# Side-chain changes in a minibinder against a bacterial DUF3224 domain-containing protein

Target, a bacterial DUF3224 domain-containing protein: MSDHASATYEIRSWDETPLHPVEGLPKIARVNATTRFSGEIEGEGTLEYLMTYRDDGVATFVGLERVVGRVGGKSGSFVLRHLGTFEDGVAKATLLVVQGSATGELRGLMGEGGFAASGSRVPLTLDYVIEG

Starting design, a 94-residue minibinder: MRRRFRKLTREEAERKAEEIAELLKELRELGIDPGFGVTAEGEVDMSPQSDAEGVTDSEVRAMARRIVAFFDRFGFDPEKAIEKLRELIEEAKQ

This is the structural model for those sequences.
């Protein structure tokens, strides 16, 4: 049986940098971003993505985000793995708590969730357990 | 200080992407393949991040579309990206 957390997820800063191009191959870029969670997840995140771009403007990404704060009133830190796309102004991602990453009261946190919305503040959900 | 800007129509976004693509082509000829972003203070950044060796026209168009989509998502006027790119072009010519 798992618990459910809903939060507003806000991008606070963003730095998207192309990596060395290879002629004839899709472009890759890195992203460094800072984020804020409010709601049933409260805290701040530091996000690292790698992205690829398609000719039609769709970007796909994979990344890790370290979050420091609270989930369901318990404090600590944890890492989220992101896998997703940007398409037509909509960011969609699936999220997974990286096993073994959680600290403090969150030690043993496991979970999965996601977001799918436009704008710089989006709804984010996480279904989780804390096994301790 | 962020300003809210209305969402672009598909046609408006395509026109802005074409304009940005032309500026990116100018930067490529100057050896620059810029990144983009926004600082925690809400300022737009279009600093050069890597050299432009091997950047194709297809990649230029993809980046232009990405920039428009990013600025539209954050509620920035895409003209801010154009202004910054023009500034970068002028700086690189010095």
């Amino acid at each position: 049986m798992s618990d459910h957390a809903s939060a507003t997820y806000e991008i606070r800063s963003w730095d998207e940098t192309p990596l060395h191009p290879v002629e004839g191959l899709p472009k890759i870029a890195r992203v460094n971003a800072t984020t804020r969670f409010s709601g049933e997840i409260e805290g701040e995140g530091t996000l690292e993505y790698l992205m690829t771009y398609r000719d039609d403007g769709v970007a796909t990404f994979v990344g890790l985000e370290r979050v420091v704060g609270r989930v369901g009133g318990k404090s600590g830190s944890f890492v989220l793995r992101h896998l997703g796309t940007f398409e037509d102004g909509v960011a969609k991602a699936t999220l997974l708590v990286v096993q073994g990453s959680a600290t403090g009261e969150l030690r043993g946190l496991m979970g999965e969730g996601g977001f799918a919305a436009s704008g710089s503040r989006v709804p984010l959900t996480l279904d989780y357990v804390i096994e301790g | 200080m962020r300003r809210r800007f209305r969402k672009l129509t598909r046609e408006e976004a395509e026109r802005k992407a074409e304009e940005i693509a032309e500026l990116l082509k100018e930067l490529r000829e100057l050896g620059i393949d810029p990144g983009f972003g926004v600082t925690a203070e809400g300022e737009v950044d279009m600093s050069p991040q890597s050299d432009a060796e091997g950047v194709t026209d297809s990649e230029v168009r993809a980046m232009a579309r990405r920039i428009v989509a990013f600025f539209d998502r954050f509620g920035f006027d895409p003209e801010k990206a154009i202004e910054k790119l023009r500034e970068l072009i002028e700086e690189a010519k010095q």

Every structure and binding outcome described here was predicted computationally, and none was measured.

The site lay on several target strands and their neighbouring loops. Binder strand 2 paired with the target through backbone hydrogen bonds, from Phe36 to target Glu16 and from Val38 to target Trp14. Binder helix 2 crossed a mixed surface, where the target presented charged Glu16, Lys27 and Asp55 alongside hydrophobic Ile11, Trp14 and Tyr53. Each variant was made from the best design so far and compared with it.

## 1. Q49W

Gln49, in binder strand 4, rested against target Thr17. With tryptophan there, the variant was a far poorer predicted binder and was dropped. It could not be placed reliably on the target, so crowding by the large indole ring is only a possible explanation.

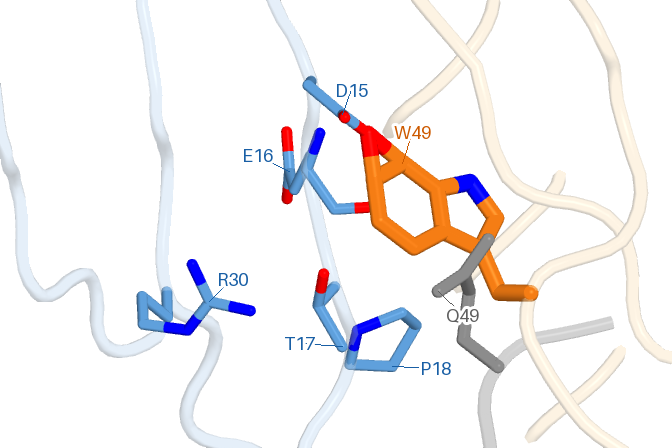
Q49W near target Glu16, Thr17 and Pro18, with the old side chain in gray, the new one in orange and target residues in blue. In every panel, a dashed line is a polar contact in that particular model; only those that persist from model to model count as bonds in the text.

## 2. A62M

Ala62, in binder helix 2, only grazed target Tyr53, Arg54 and Asp55. The modelled interaction got stronger with methionine, and the mutation was kept. Met62 lay against Tyr53, suggesting that its longer, flexible side chain reached an aromatic surface that a methyl group could hardly touch.

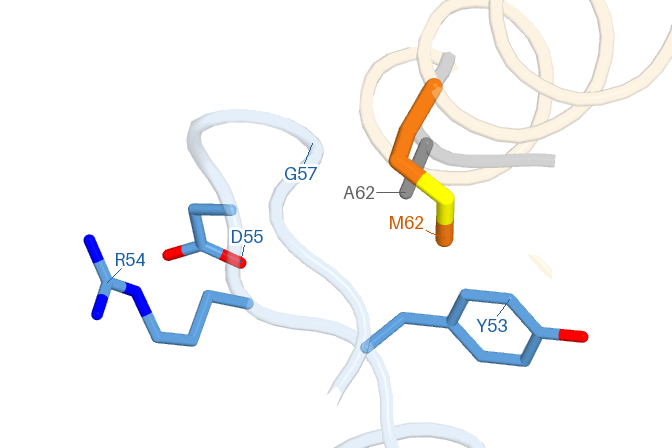
A62M beside target Tyr53, Arg54 and Asp55.

## 3. D33A

Asp33, in binder strand 1, touched target Pro18 and formed a salt bridge with target Lys27. Truncation to alanine was predicted to be very harmful, so Asp33 stayed. No dependable binding arrangement emerged. Alanine has no charge and little reach, and it probably gave up both contacts.

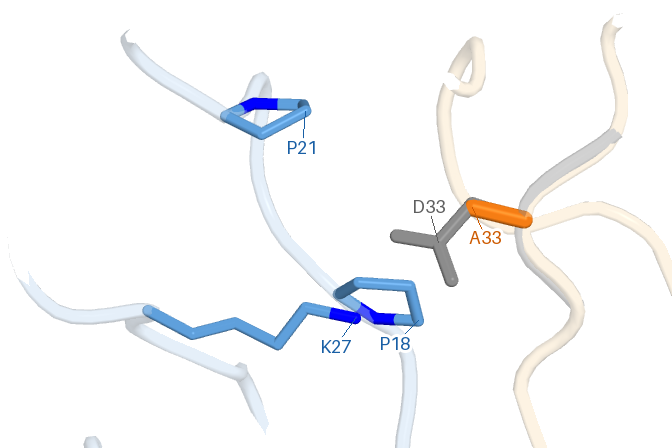
D33A laid onto the earlier design's pose, with target Pro18, Pro21 and Lys27.

## 4. M62L

Binder Met62, which contacted target Tyr53, was changed to leucine. The result was a poorer predicted binder, and methionine was retained. Leu62 still met Tyr53 and also touched target Asp55. A branched hydrocarbon beside a carboxylate may have fitted less well in this setting, although the contacts gave no firm explanation.

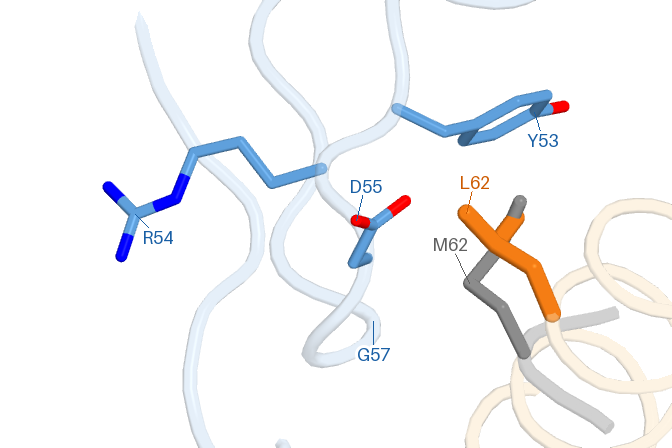
M62L with target Tyr53, Asp55 and Gly57.

## 5. R73N

Arg73, in binder helix 2, lay against target Gly119 and hydrogen-bonded to its backbone. Asparagine made the design a better predicted binder and was carried forward. Asn73 made the same kinds of contact with Gly89, in another target loop. A short, neutral amide may have been easier to accommodate here than a long, charged side chain.

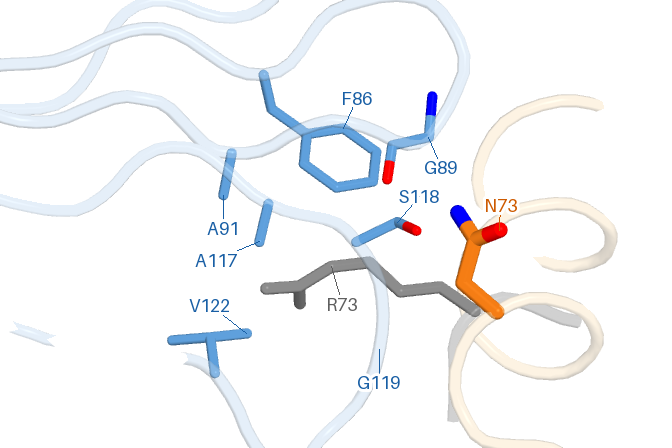
R73N among target Phe86, Gly89 and Gly119.

## 6. N73F/F74M

Two neighbours in binder helix 2 changed together: Asn73, which bonded to target Gly89, and Phe74, which touched target Ile11, Gly119 and Ser120. The pair was predicted to be helpful, and both mutations were kept.

Phe73 settled against target Phe86, Ala91, Ser118, Gly119 and Ser120, with a hydrogen bond between its backbone and that of Ser120. Met74 retained the contact with Ile11. Elsewhere, target Arg12 gained packing and a backbone hydrogen bond from binder Ala40, plus a salt bridge from binder Glu41. Burial of the new aromatic ring plausibly contributed, but neither mutation could be credited alone.

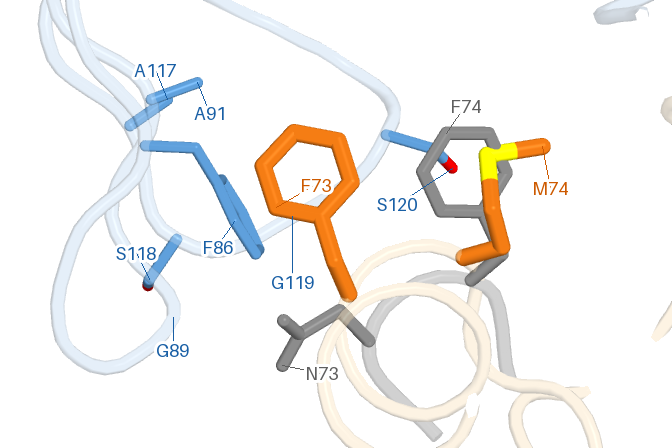
N73F/F74M with target Phe86, Ala91 and Ser118 to Ser120.

## 7. F70Y

Phe70, in binder helix 2, sat against target Ile11 and Trp14. The modelled interaction got much weaker with tyrosine, which was rejected. Tyr70 touched Trp14 but no longer Ile11. Binder Asp33 lost its contacts with Pro18 and Lys27, and Glu41 lost its salt bridge, although binder Phe36, Thr56 and Ser58 gained contacts. The added hydroxyl probably suited this hydrophobic patch poorly and shifted the binder.

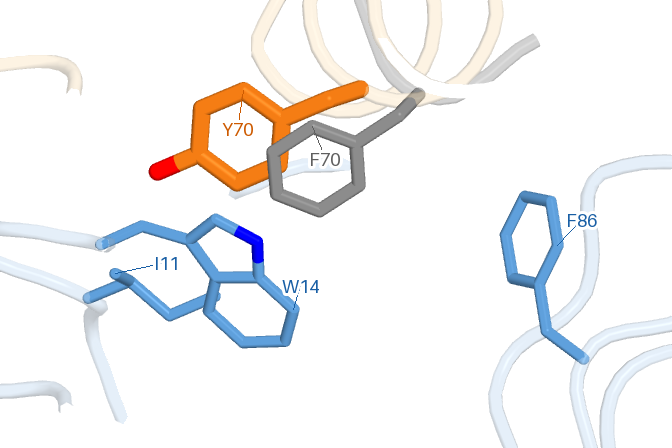
F70Y beside target Ile11, Trp14 and Phe86.

## 8. M63W

Met63, in binder helix 2, contacted target Lys27 and Tyr53. Tryptophan gave a better predicted binder, which became the best design so far. Trp63 preserved both contacts and extended to target Glu16 and Pro18. Its broad ring likely covered more of the surface formed by proline, tyrosine and the hydrocarbon parts of the charged side chains.

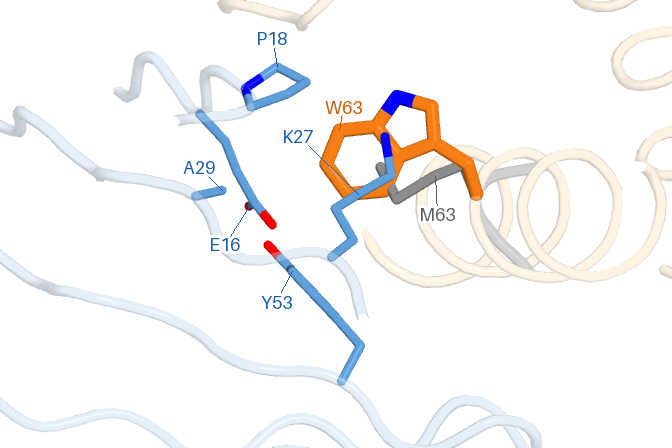
M63W among target Glu16, Pro18, Lys27 and Tyr53.

## 9. R66S

Arg66, in binder helix 2, formed a salt bridge with target Glu16 and leaned on target Tyr53. Serine was predicted to be very harmful and was not adopted. Ser66 had no salt bridge and only brushed Tyr53. The loss of both charge and reach apparently outweighed new contacts from binder Phe36 to target Trp14 and from binder Met62 to target Gly57.

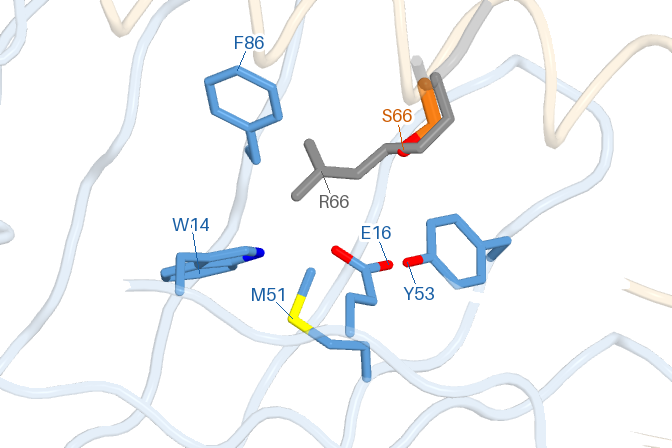
R66S near target Trp14, Glu16 and Tyr53.

## 10. M62L

Leucine again replaced binder Met62, which now sat beside Trp63 and touched target Lys27 and Tyr53. The modelled interaction was essentially unchanged, and Met62 remained. Leu62 contacted only Tyr53. With Trp63 covering more of this region, the side-chain shape at position 62 may have mattered less than in variant 4.

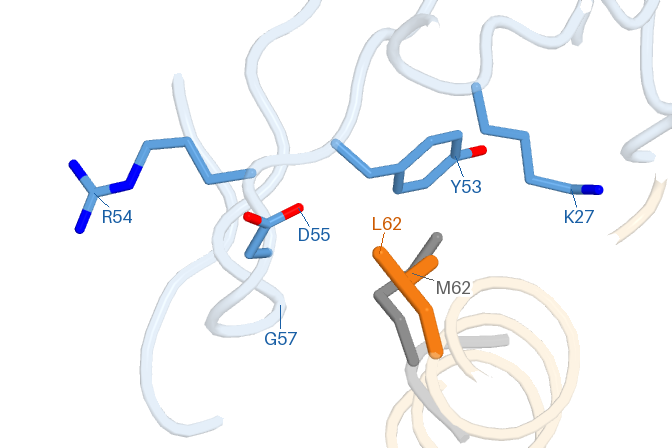
M62L with target Lys27, Tyr53 and Asp55.

## 11. R66S/F73R

Binder Arg66 engaged target Glu16 and Tyr53, while binder Phe73 lay among target Phe86, Ala91, Ser118 and Gly119 and bonded to the Ser120 backbone. Substituting serine and arginine, respectively, produced a far poorer predicted binder, which was discarded. Its position on the target was uncertain. Arginine probably suited the Phe73 pocket poorly, but R66S alone had been predicted to be very harmful, so the effect of F73R could not be separated.

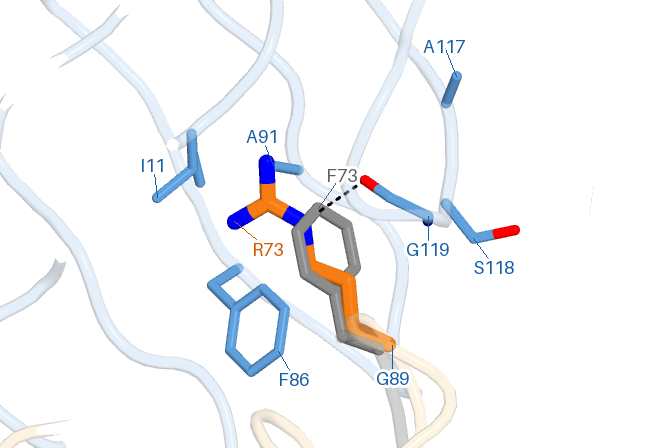
F73R among target Phe86, Ala91, Ser118 and Gly119.

## 12. R66I

Binder Arg66, the partner of target Glu16 and Tyr53, was changed to isoleucine. The modelled interaction got weaker, so arginine stayed. Ile66 touched target Tyr53 and Gly57 but could not form the salt bridge, and binder Asp45 came close to the like-charged target Asp15. Continued packing against Tyr53 may explain why the penalty was smaller than with serine.

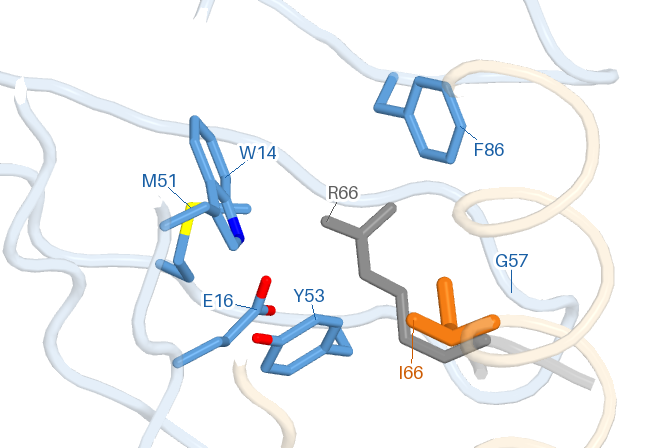
R66I near target Glu16, Tyr53 and Gly57.

## 13. M74Y

Binder Met74 contacted target Ile11 and Ser120. Tyrosine was predicted to be harmful and was not kept. Tyr74 touched the same residues, and binder Val38 gained a contact with target Ser13, but binder Ala40 and Glu41 lost their hold on target Arg12. The larger, stiffer side chain may have displaced that edge of the interface.

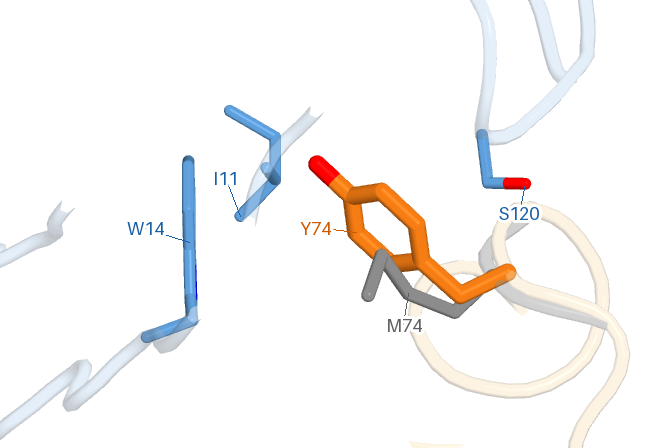
M74Y beside target Ile11, Trp14 and Ser120.

## 14. W63F

Binder Trp63 spanned target Glu16, Pro18, Lys27 and Tyr53. The phenylalanine variant was a poorer predicted binder, leaving tryptophan in place. Phe63 reached Pro18 and Tyr53 but neither charged residue, which suggested that the size of the ring mattered.

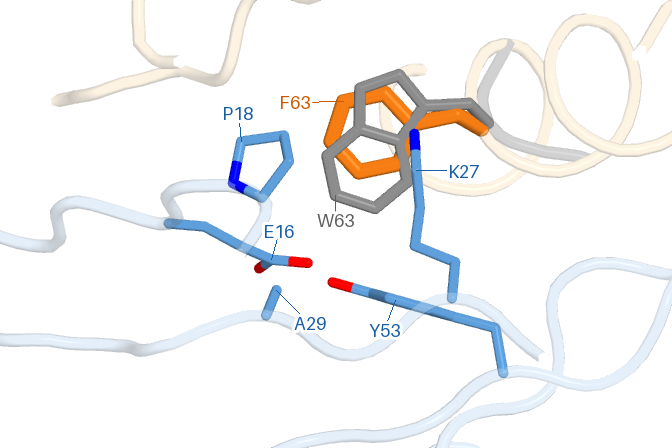
W63F among target Glu16, Pro18, Lys27 and Tyr53.

## 15. D33L

Binder Asp33, which touched target Pro18 and paired with target Lys27, was changed to leucine. The mutation was predicted to be harmless but brought no gain, so aspartate was retained. Leu33 kept the Pro18 contact without the salt bridge, and the Ala40 and Glu41 contacts with target Arg12 also disappeared. Packing against Pro18 may therefore have mattered more than charge, although the alanine variant had been tested in an earlier design.

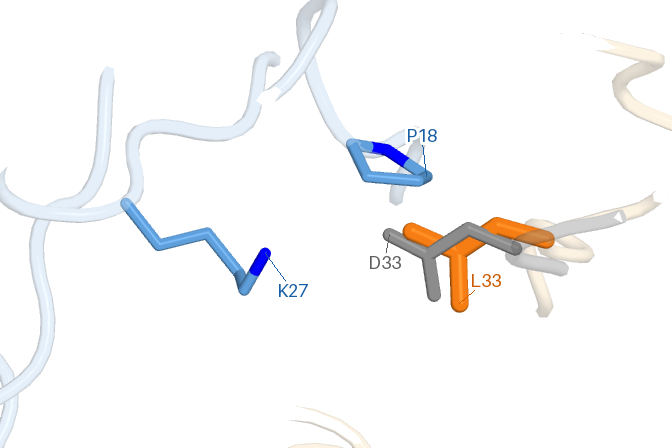
D33L beside target Pro18 and Lys27.

## 16. R66M/F73I

Methionine replaced binder Arg66, which contacted target Glu16 and Tyr53, and isoleucine replaced binder Phe73 in the pocket by target Phe86 and Ala91. The modelled interaction got much weaker, and neither mutation was kept. No reliable model of the complex was obtained. Losing a charge pair and an aromatic ring together was a plausible cause, but the share of each was unknown.

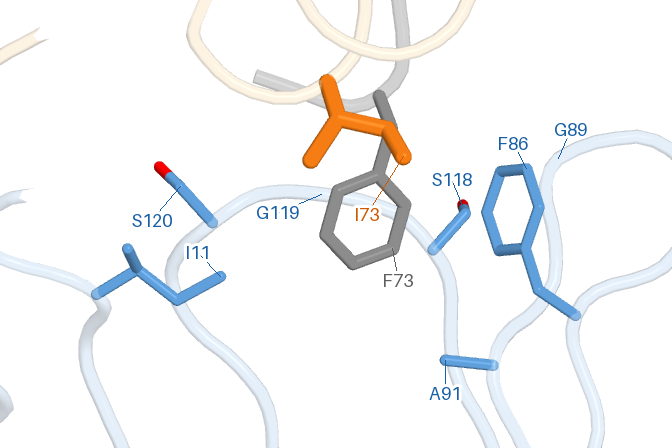
F73I among target Phe86, Ala91 and Ser118 to Ser120.

## The final design and what the target favors

The best design overall was variant 8, a far better predicted binder than the start, with a confidently modelled interface. It carried A62M/M63W/R73F/F74M, all in helix 2.

Final sequence: MRRRFRKLTREEAERKAEEIAELLKELRELGIDPGFGVTAEGEVDMSPQSDAEGVTDSEVRMWARRIVAFFDFMGFDPEKAIEKLRELIEEAKQ

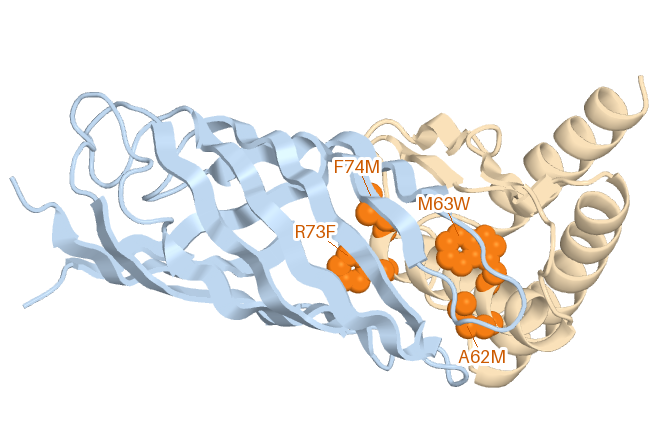
The final complex, with the target in pale blue, the binder in pale orange and side chains that differ from the start as orange spheres.

The predictions favor a binder that pairs its backbone with target Trp14 and Glu16 and lays a well-packed helix alongside. On that helix, they favor tryptophan at 63 to span target Glu16, Pro18, Lys27 and Tyr53, and arginine at 66 to combine a salt bridge to Glu16 with packing against Tyr53. Methionine suits position 62, with leucine comparable once Trp63 is present. Further along, the preference is for phenylalanine at 70 against target Trp14, and for Phe73 together with Met74 by target Phe86, Ala91 and Ile11. Outside the helix, position 33 appears to need enough side chain to reach target Pro18, whether aspartate or leucine.

The predictions argue against tryptophan at 49, tyrosine at 70 or 74, alanine at 33, a smaller ring at 63, and uncharged replacements for Arg66.